The starting design is a 72-residue minibinder that lays its first helix across a bacterial peroxiredoxin, with support from its third helix and loops. All structures and outcomes here are computed predictions, and none comes from an experiment.

Target: MSKDPDKLGIFVTNPQYMTHLMKIVEAAQRAGKKVKIFLTFKAIHLTKHSEFAKLVKMVPEEDLAICADSYVCEGFDVDTDIPAGMSPKQMRTQAFHGELLSQCGKYIVL

Starting design: GSYDELFDEVAELLIEGIFNYDEDSDDAPTVSFFDDKELEKLREILEKAPGNPDLAQFVKEVLTITAKFNDN

In silico complex, binder last:
Amino acid sequence: MSKDPDKLGIFVTNPQYMTHLMKIVEAAQRAGKKVKIFLTFKAIHLTKHSEFAKLVKMVPEEDLAICADSYVCEGFDVDTDIPAGMSPKQMRTQAFHGELLSQCGKYIVL
Amino acid sequence: GSYDELFDEVAELLIEGIFNYDEDSDDAPTVSFFDDKELEKLREILEKAPGNPDLAQFVKEVLTITAKFNDN
């Protein structure tokens, strides 16, 4: 009910679309919109893309998260492989996806 | 860059479509975010870089993105 009509939730599932994600986030912010981003499934491999650190700097800490279960499933360590600029609090569960859906008035899947 | 601005244009059209969609309209069909004017603009962007597979893929992704509206 109290979703932010100017906030876009982005559920990222495809590991091949770093450039697409960056362009969408940049365009949303240029339009004065906020974004909330959850990386899941194989898209957690985007954390290793050279541009990922730029995304981390563009989005508030509370609005960017990595699915911890997916991270472990793909062979990463949620305690030792935290991406540069991120904190352990950004290694989240499906609760973050629920927060994204409850907070964001708009929603897309990539 | 020669094609970077085209990616920006596509992303801007997506954002406009997402935030201009009136989910509360009684007449709103289950159609894409884009009206005919926006679809024509996407076609024009693709014509500016014929044979660019990354741009074509991005436009395809933008056209197939599904918005979720969580009203009770």

On the binder's first helix, Phe7, Ala11, Leu14 and Ile15 cover a target helix at Lys23, Ile24, Ala27 and Ala28. Binder Asp4, Asp8 and Glu12 form salt bridges with target Lys23 or Arg30, while binder Ile18 and Phe19 reach the target's strands around Leu8 and Lys106. From the third helix, Gln57 meets target Tyr17 and His20, and Phe58 meets target His20, Lys23 and Ile24.

## Variant 1: positions 15 and 65

Changing isoleucine 15 to proline and isoleucine 65 to leucine sharply loosens the predicted grip. Binder Ile15 rested on target Ala27 and Ala28, and Ile65 on target Ile108 and Leu110, but the variant cannot be placed reliably. Proline lacks the backbone hydrogen a helix needs, so it may disrupt the main binding helix.

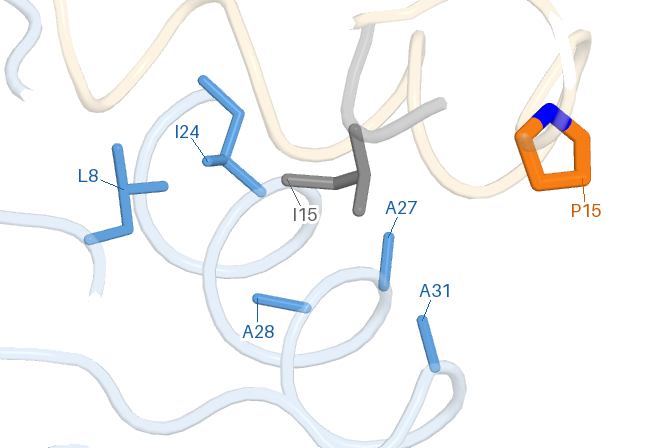
Isoleucine 15 to proline, laid onto the earlier pose near target Ile24, Ala27 and Ala28, with the old side chain gray, the new one orange and target residues blue. Only one of the repeated predictions is pictured each time, with dashes for its possible hydrogen bonds; the description keeps to bonds found in a majority of the models.

## Variant 2: positions 11 and 65

Computationally, the binder carrying alanine 11 to serine and isoleucine 65 to leucine binds less favorably than the best design so far, still the starting one. Ser11 keeps alanine's contact with target Lys23, but Leu65 loses target Ile108 and only grazes Val109 and Leu110. Either the altered branching or serine's polarity could be responsible.

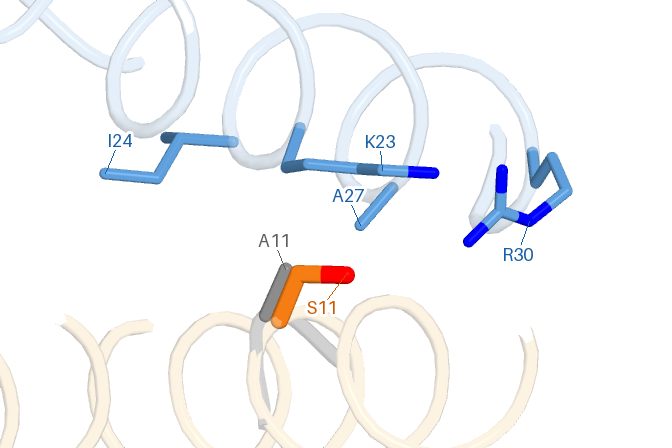
Alanine 11 to serine, beside target Lys23, Ile24 and Ala27.

## Variant 3: positions 23 and 58

With glutamate 23 to tryptophan and phenylalanine 58 to alanine, the modelled complex holds far less tightly. No dependable pose emerges. The substitutions remove both a salt bridge to target Lys106 and the ring covering target His20, Lys23 and Ile24, a surface alanine is probably too small to fill.

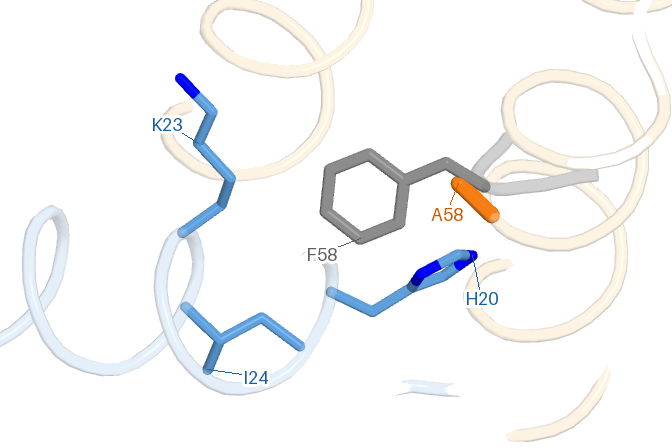
Phenylalanine 58 to alanine, beside target His20, Lys23 and Ile24.

## Variant 4: positions 15 and 18

Changing isoleucines 15 and 18 both to lysine gives what is predicted to be a much weaker binder, again with an uncertain placement. The isoleucines covered target Ala27, Ala28, Leu8, Lys106 and Ile108. Burying positive charges on this largely nonpolar patch, bordered by target Arg30 and Lys106, is likely costly.

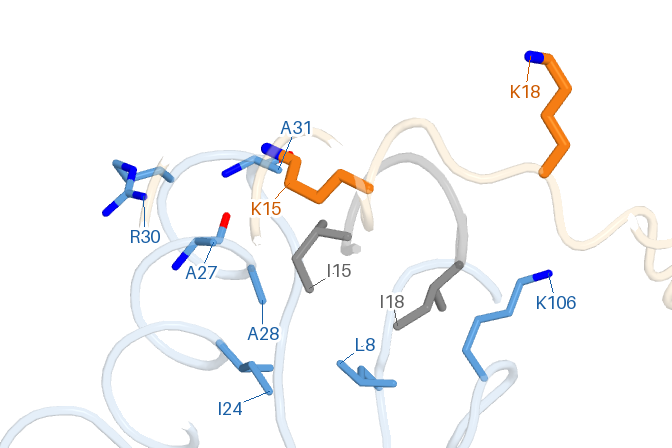
Isoleucines 15 and 18 to lysine, laid onto the earlier pose near target Leu8, Ala27 and Lys106.

## Variant 5: positions 8 and 15

The predicted grip loosens with aspartate 8 to glutamate and isoleucine 15 to leucine. Leu15 keeps the target alanines and adds Ile24, while Glu8 keeps the salt bridge to target Lys23 but drops the one to Arg30. Even conservative substitutions may disturb a close fit.

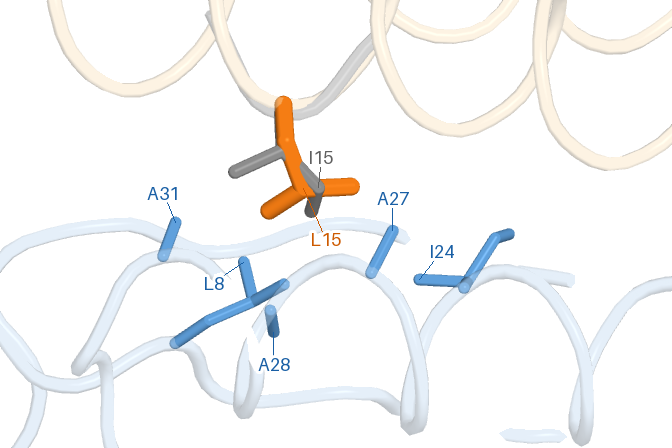
Isoleucine 15 to leucine, beside target Ile24, Ala27 and Ala28.

## Variant 6: positions 57 and 65

Glutamine 57 to tyrosine, with isoleucine 65 to asparagine, is computed to bind less favorably. Tyr57 still hydrogen-bonds to target Tyr17 but leaves His20. Asn65 trades nonpolar contact with target Ile108 and Leu110 for a hydrogen bond to the Val109 backbone, which may not repay the lost burial.

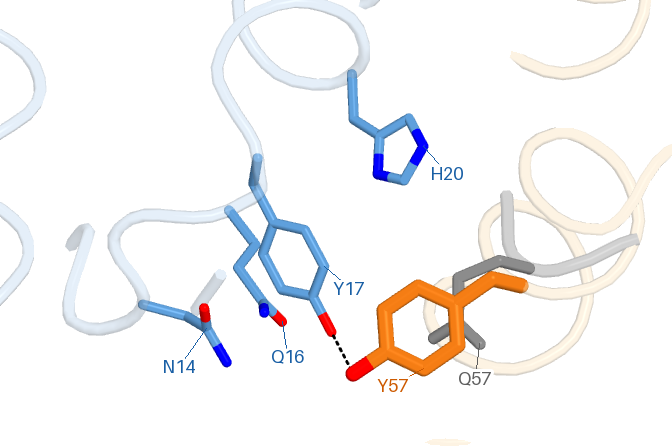
Glutamine 57 to tyrosine, beside target Tyr17 and His20.

## Variant 7: positions 19 and 67

With phenylalanine 19 to alanine and alanine 67 to leucine, the modelled complex holds about as tightly as the best design so far, which stays in place. Ala19 gives up the ring's packing against target Asp6, Leu8, Lys33 and Lys106. Meanwhile the binder's tail engages: Leu67 and Phe69 meet target Lys106, and Asn70 reaches target Lys3 and Leu101. Loss and gain may cancel.

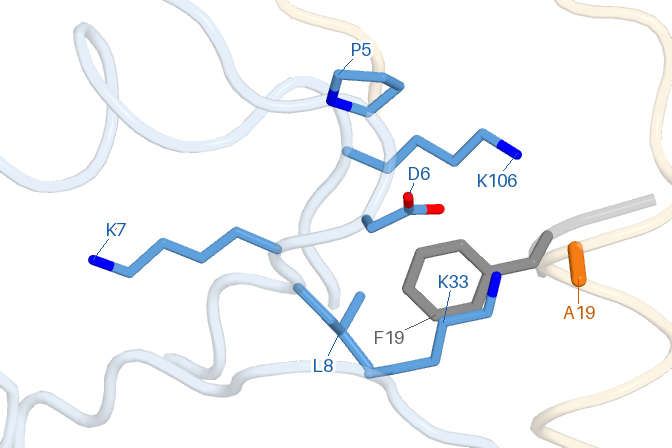
Phenylalanine 19 to alanine, beside target Asp6, Leu8, Lys33 and Lys106.

## Variant 8: positions 4 and 58

Aspartate 4 to tryptophan, with phenylalanine 58 to histidine, is predicted to make a weaker binder. Trp4 replaces a salt bridge to target Lys23 with packing on Thr19, His20 and Lys23. His58 makes no lasting contact, and the pose shifts. The smaller, more polar ring seems a poor replacement for phenylalanine.

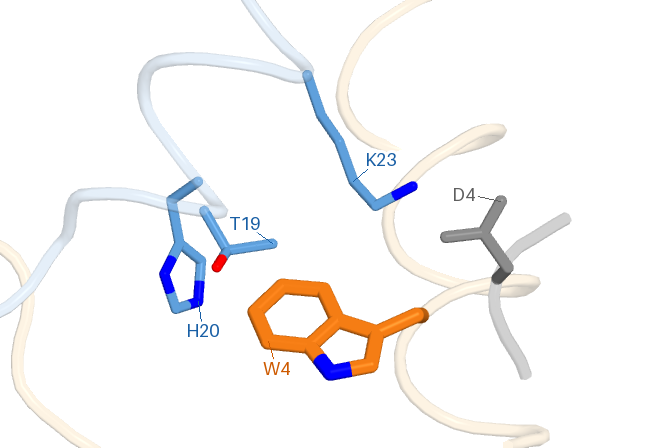
Aspartate 4 to tryptophan, beside target Thr19, His20 and Lys23.

## Variant 9: positions 12 and 58

Changing glutamate 12 to glutamine and phenylalanine 58 to leucine loosens the predicted grip. Neutral Gln12 loses the salt bridge to target Arg30, as does binder Asp8. Leu58 holds target His20 but not Lys23 or Ile24, suggesting that hydrophobicity alone cannot replace the ring's reach.

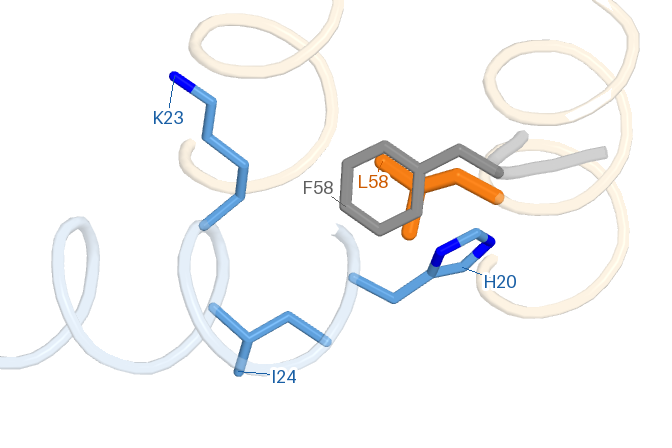
Phenylalanine 58 to leucine, beside target His20, Lys23 and Ile24.

## Variant 10: positions 67 and 68

Computationally, the binder carrying alanine 67 to leucine and lysine 68 to tyrosine binds more favorably, and it becomes the best design so far. Neither original residue had a stable contact. Now Tyr68 lies against target Tyr107 and Val109 and forms a backbone-to-backbone hydrogen bond with Tyr107, as neighboring strands do. Leu67 brushes the same strand, and binder Phe69 and Asn70 meet target Lys106 and Lys3.

Anchoring the tail apparently outweighs losing the Asp8 bridge to target Arg30 and some packing by binder Ile18. Both substitutions carry forward.

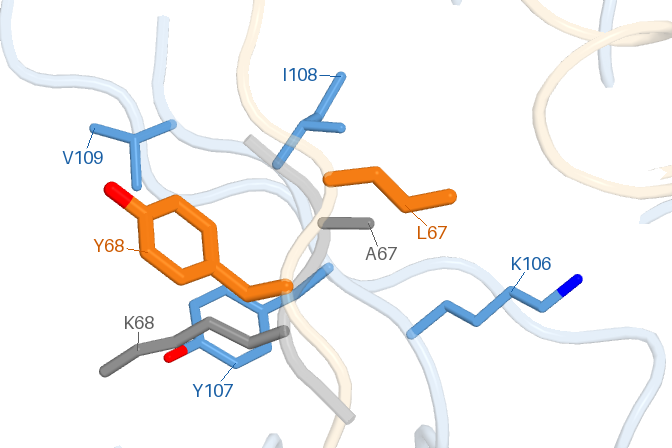
Lysine 68 to tyrosine and alanine 67 to leucine, along target Lys106 through Val109.

## Variant 11: positions 11 and 58

With alanine 11 to tryptophan and phenylalanine 58 to tyrosine, the modelled complex holds far less tightly than the new best. Trp11 spreads over target His20, Lys23 and Ile24, the patch Phe58 occupied, while Tyr58 only skims target Thr19. Binder Asp4 and Phe7 also lose target Lys23. The added bulk probably crowds out established contacts.

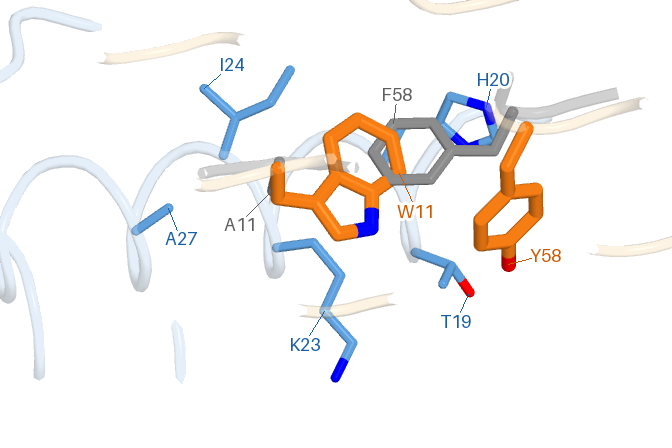
Alanine 11 to tryptophan and phenylalanine 58 to tyrosine, beside target His20, Lys23 and Ile24.

## Variant 12: positions 60 and 65

Lysine 60 to arginine, with isoleucine 65 to methionine, is predicted to make an equally good binder, and is not kept. Position 60 has no persistent contact either way. Met65 rests on target Ile108 as isoleucine did, so a flexible nonpolar chain seems acceptable here.

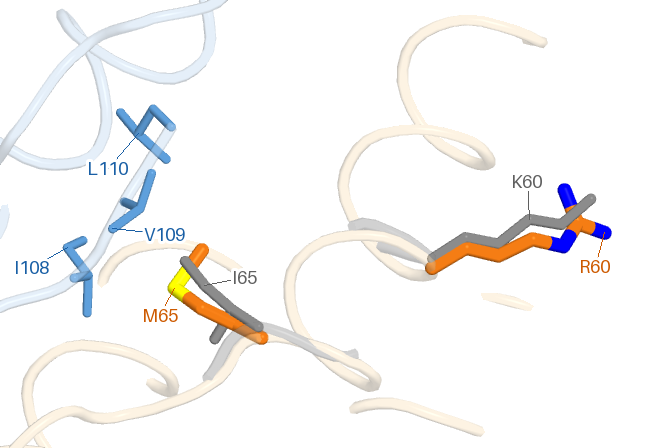
Isoleucine 65 to methionine and lysine 60 to arginine, with target Ile108, Val109 and Leu110.

## Variant 13: positions 8 and 71

The predicted grip neither tightens nor loosens with aspartate 8 to glutamine and aspartate 71 to arginine, so neither is retained. Gln8 leans on target Arg30, giving up a salt bridge to Lys23 but also escaping the like charge of Glu26, perhaps an even trade. Arg71 loses only a faint touch on target Lys3.

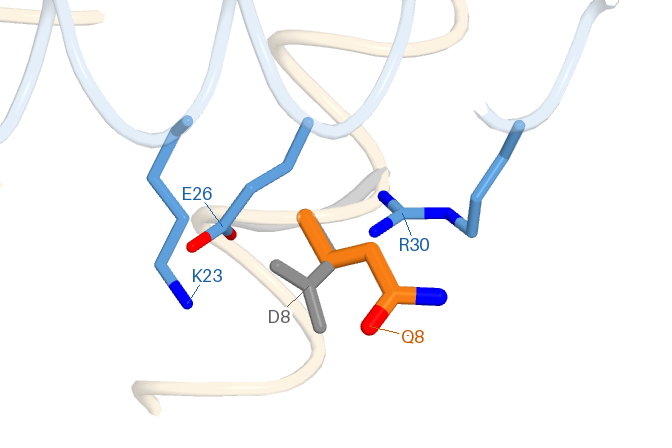
Aspartate 8 to glutamine, beside target Lys23, Glu26 and Arg30.

## Variant 14: positions 4 and 58

Aspartate 4 to glutamine, with phenylalanine 58 to lysine, is computed to bind less favorably. Gln4 reduces the salt bridge with target Lys23 to a hydrogen bond. Lys58 lies against target Thr19 and His20, leaving Lys23 and Ile24. Less packing and less charge complementarity could both contribute.

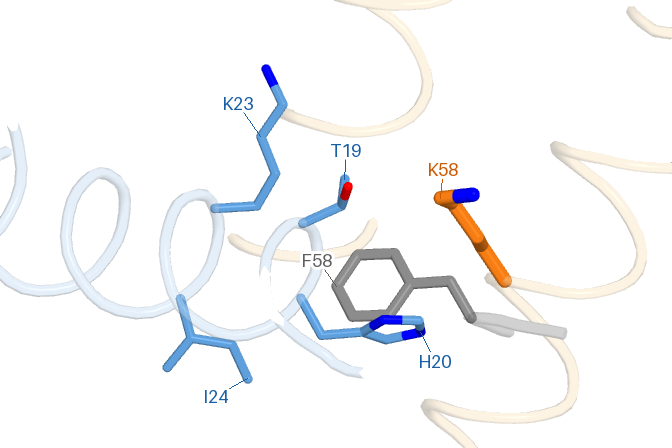
Phenylalanine 58 to lysine, beside target Thr19, His20, Lys23 and Ile24.

## Variant 15: positions 8 and 19

With aspartate 8 to histidine and phenylalanine 19 to lysine, the modelled complex holds far less tightly. His8 exchanges the bridge to target Lys23 for a hydrogen bond and packing with Arg30. Lys19 loses target Asp6 and Leu8 and hovers by Lys33 and Lys106. Since alanine here was tolerated alongside Leu67, charge repulsion may matter beyond the missing ring.

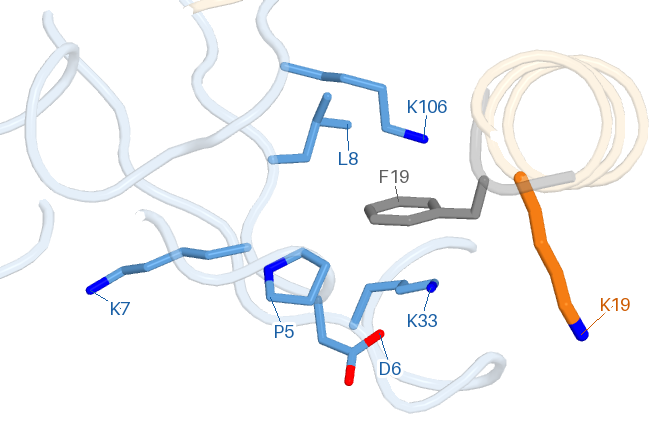
Phenylalanine 19 to lysine, beside target Leu8, Lys33 and Lys106.

## Variant 16: positions 11 and 58

Alanine 11 to glycine, with phenylalanine 58 to leucine, is predicted to make a weaker binder. Gly11 scarcely reaches target Lys23, and Leu58 again retains only target His20. Binder Asp4 also loses its bridge to target Lys23. Both side chains probably leave gaps, and glycine may destabilize the helix.

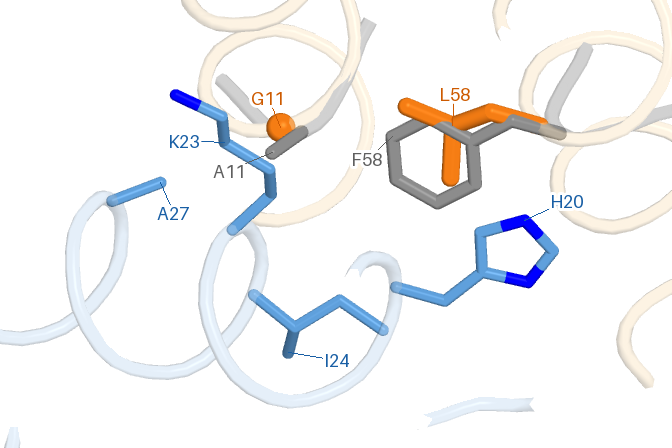
Phenylalanine 58 to leucine and alanine 11 to glycine, beside target His20, Lys23 and Ile24.

## Variant 17: positions 23 and 25

Changing glutamate 23 to arginine and serine 25 to aspartate tightens the predicted grip, and both carry forward. Binder Glu23 by now only grazed target Lys106, Ser25 had no regular contact, and neither new residue has one. The contacts do not explain this gain, though an effect on the binder's own loop is possible.

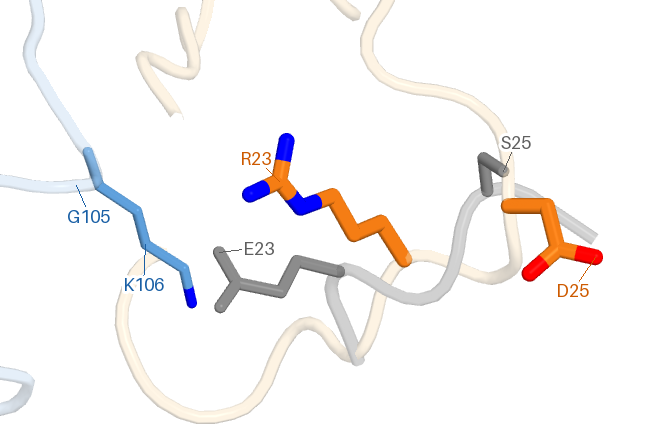
Glutamate 23 to arginine and serine 25 to aspartate, with target Gly105 and Lys106.

## What the predictions favor

The last variant is the best overall, combining Arg23, Asp25, Leu67 and Tyr68. It is predicted to bind far better than the starting design, with a confidently modelled interface.

Final design: GSYDELFDEVAELLIEGIFNYDRDDDDAPTVSFFDDKELEKLREILEKAPGNPDLAQFVKEVLTITLYFNDN

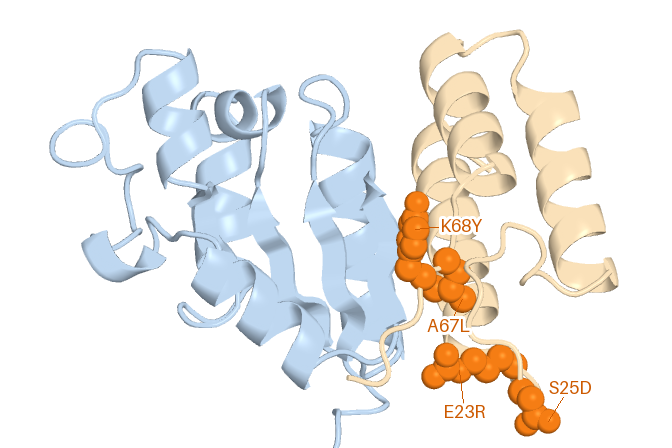
The final complex, with the target pale blue, the binder pale orange and the side chains that differ from the start as orange spheres.

Because substitutions came in pairs, individual preferences remain inferences. Against the target helix, the predictions favor small Ala11, nonpolar Leu14 and Ile15, and Phe7 and Phe58 for broad packing. Every variant replacing Phe58 fares worse. Acidic binder residues at 4 and 12 complement target Lys23 and Arg30, while position 8 appears to accept neutral glutamine.

Against the target's strands, the predictions favor nonpolar Ile18 and Phe19 near target Leu8, and isoleucine or methionine at 65 on target Ile108. They also favor an anchored tail, with Leu67 and Phe69 on target Lys106 and Tyr68 paired with target Tyr107. The designs to avoid put proline in the first helix, lysine at 15, 18 or 19, or either bulk or glycine at 11.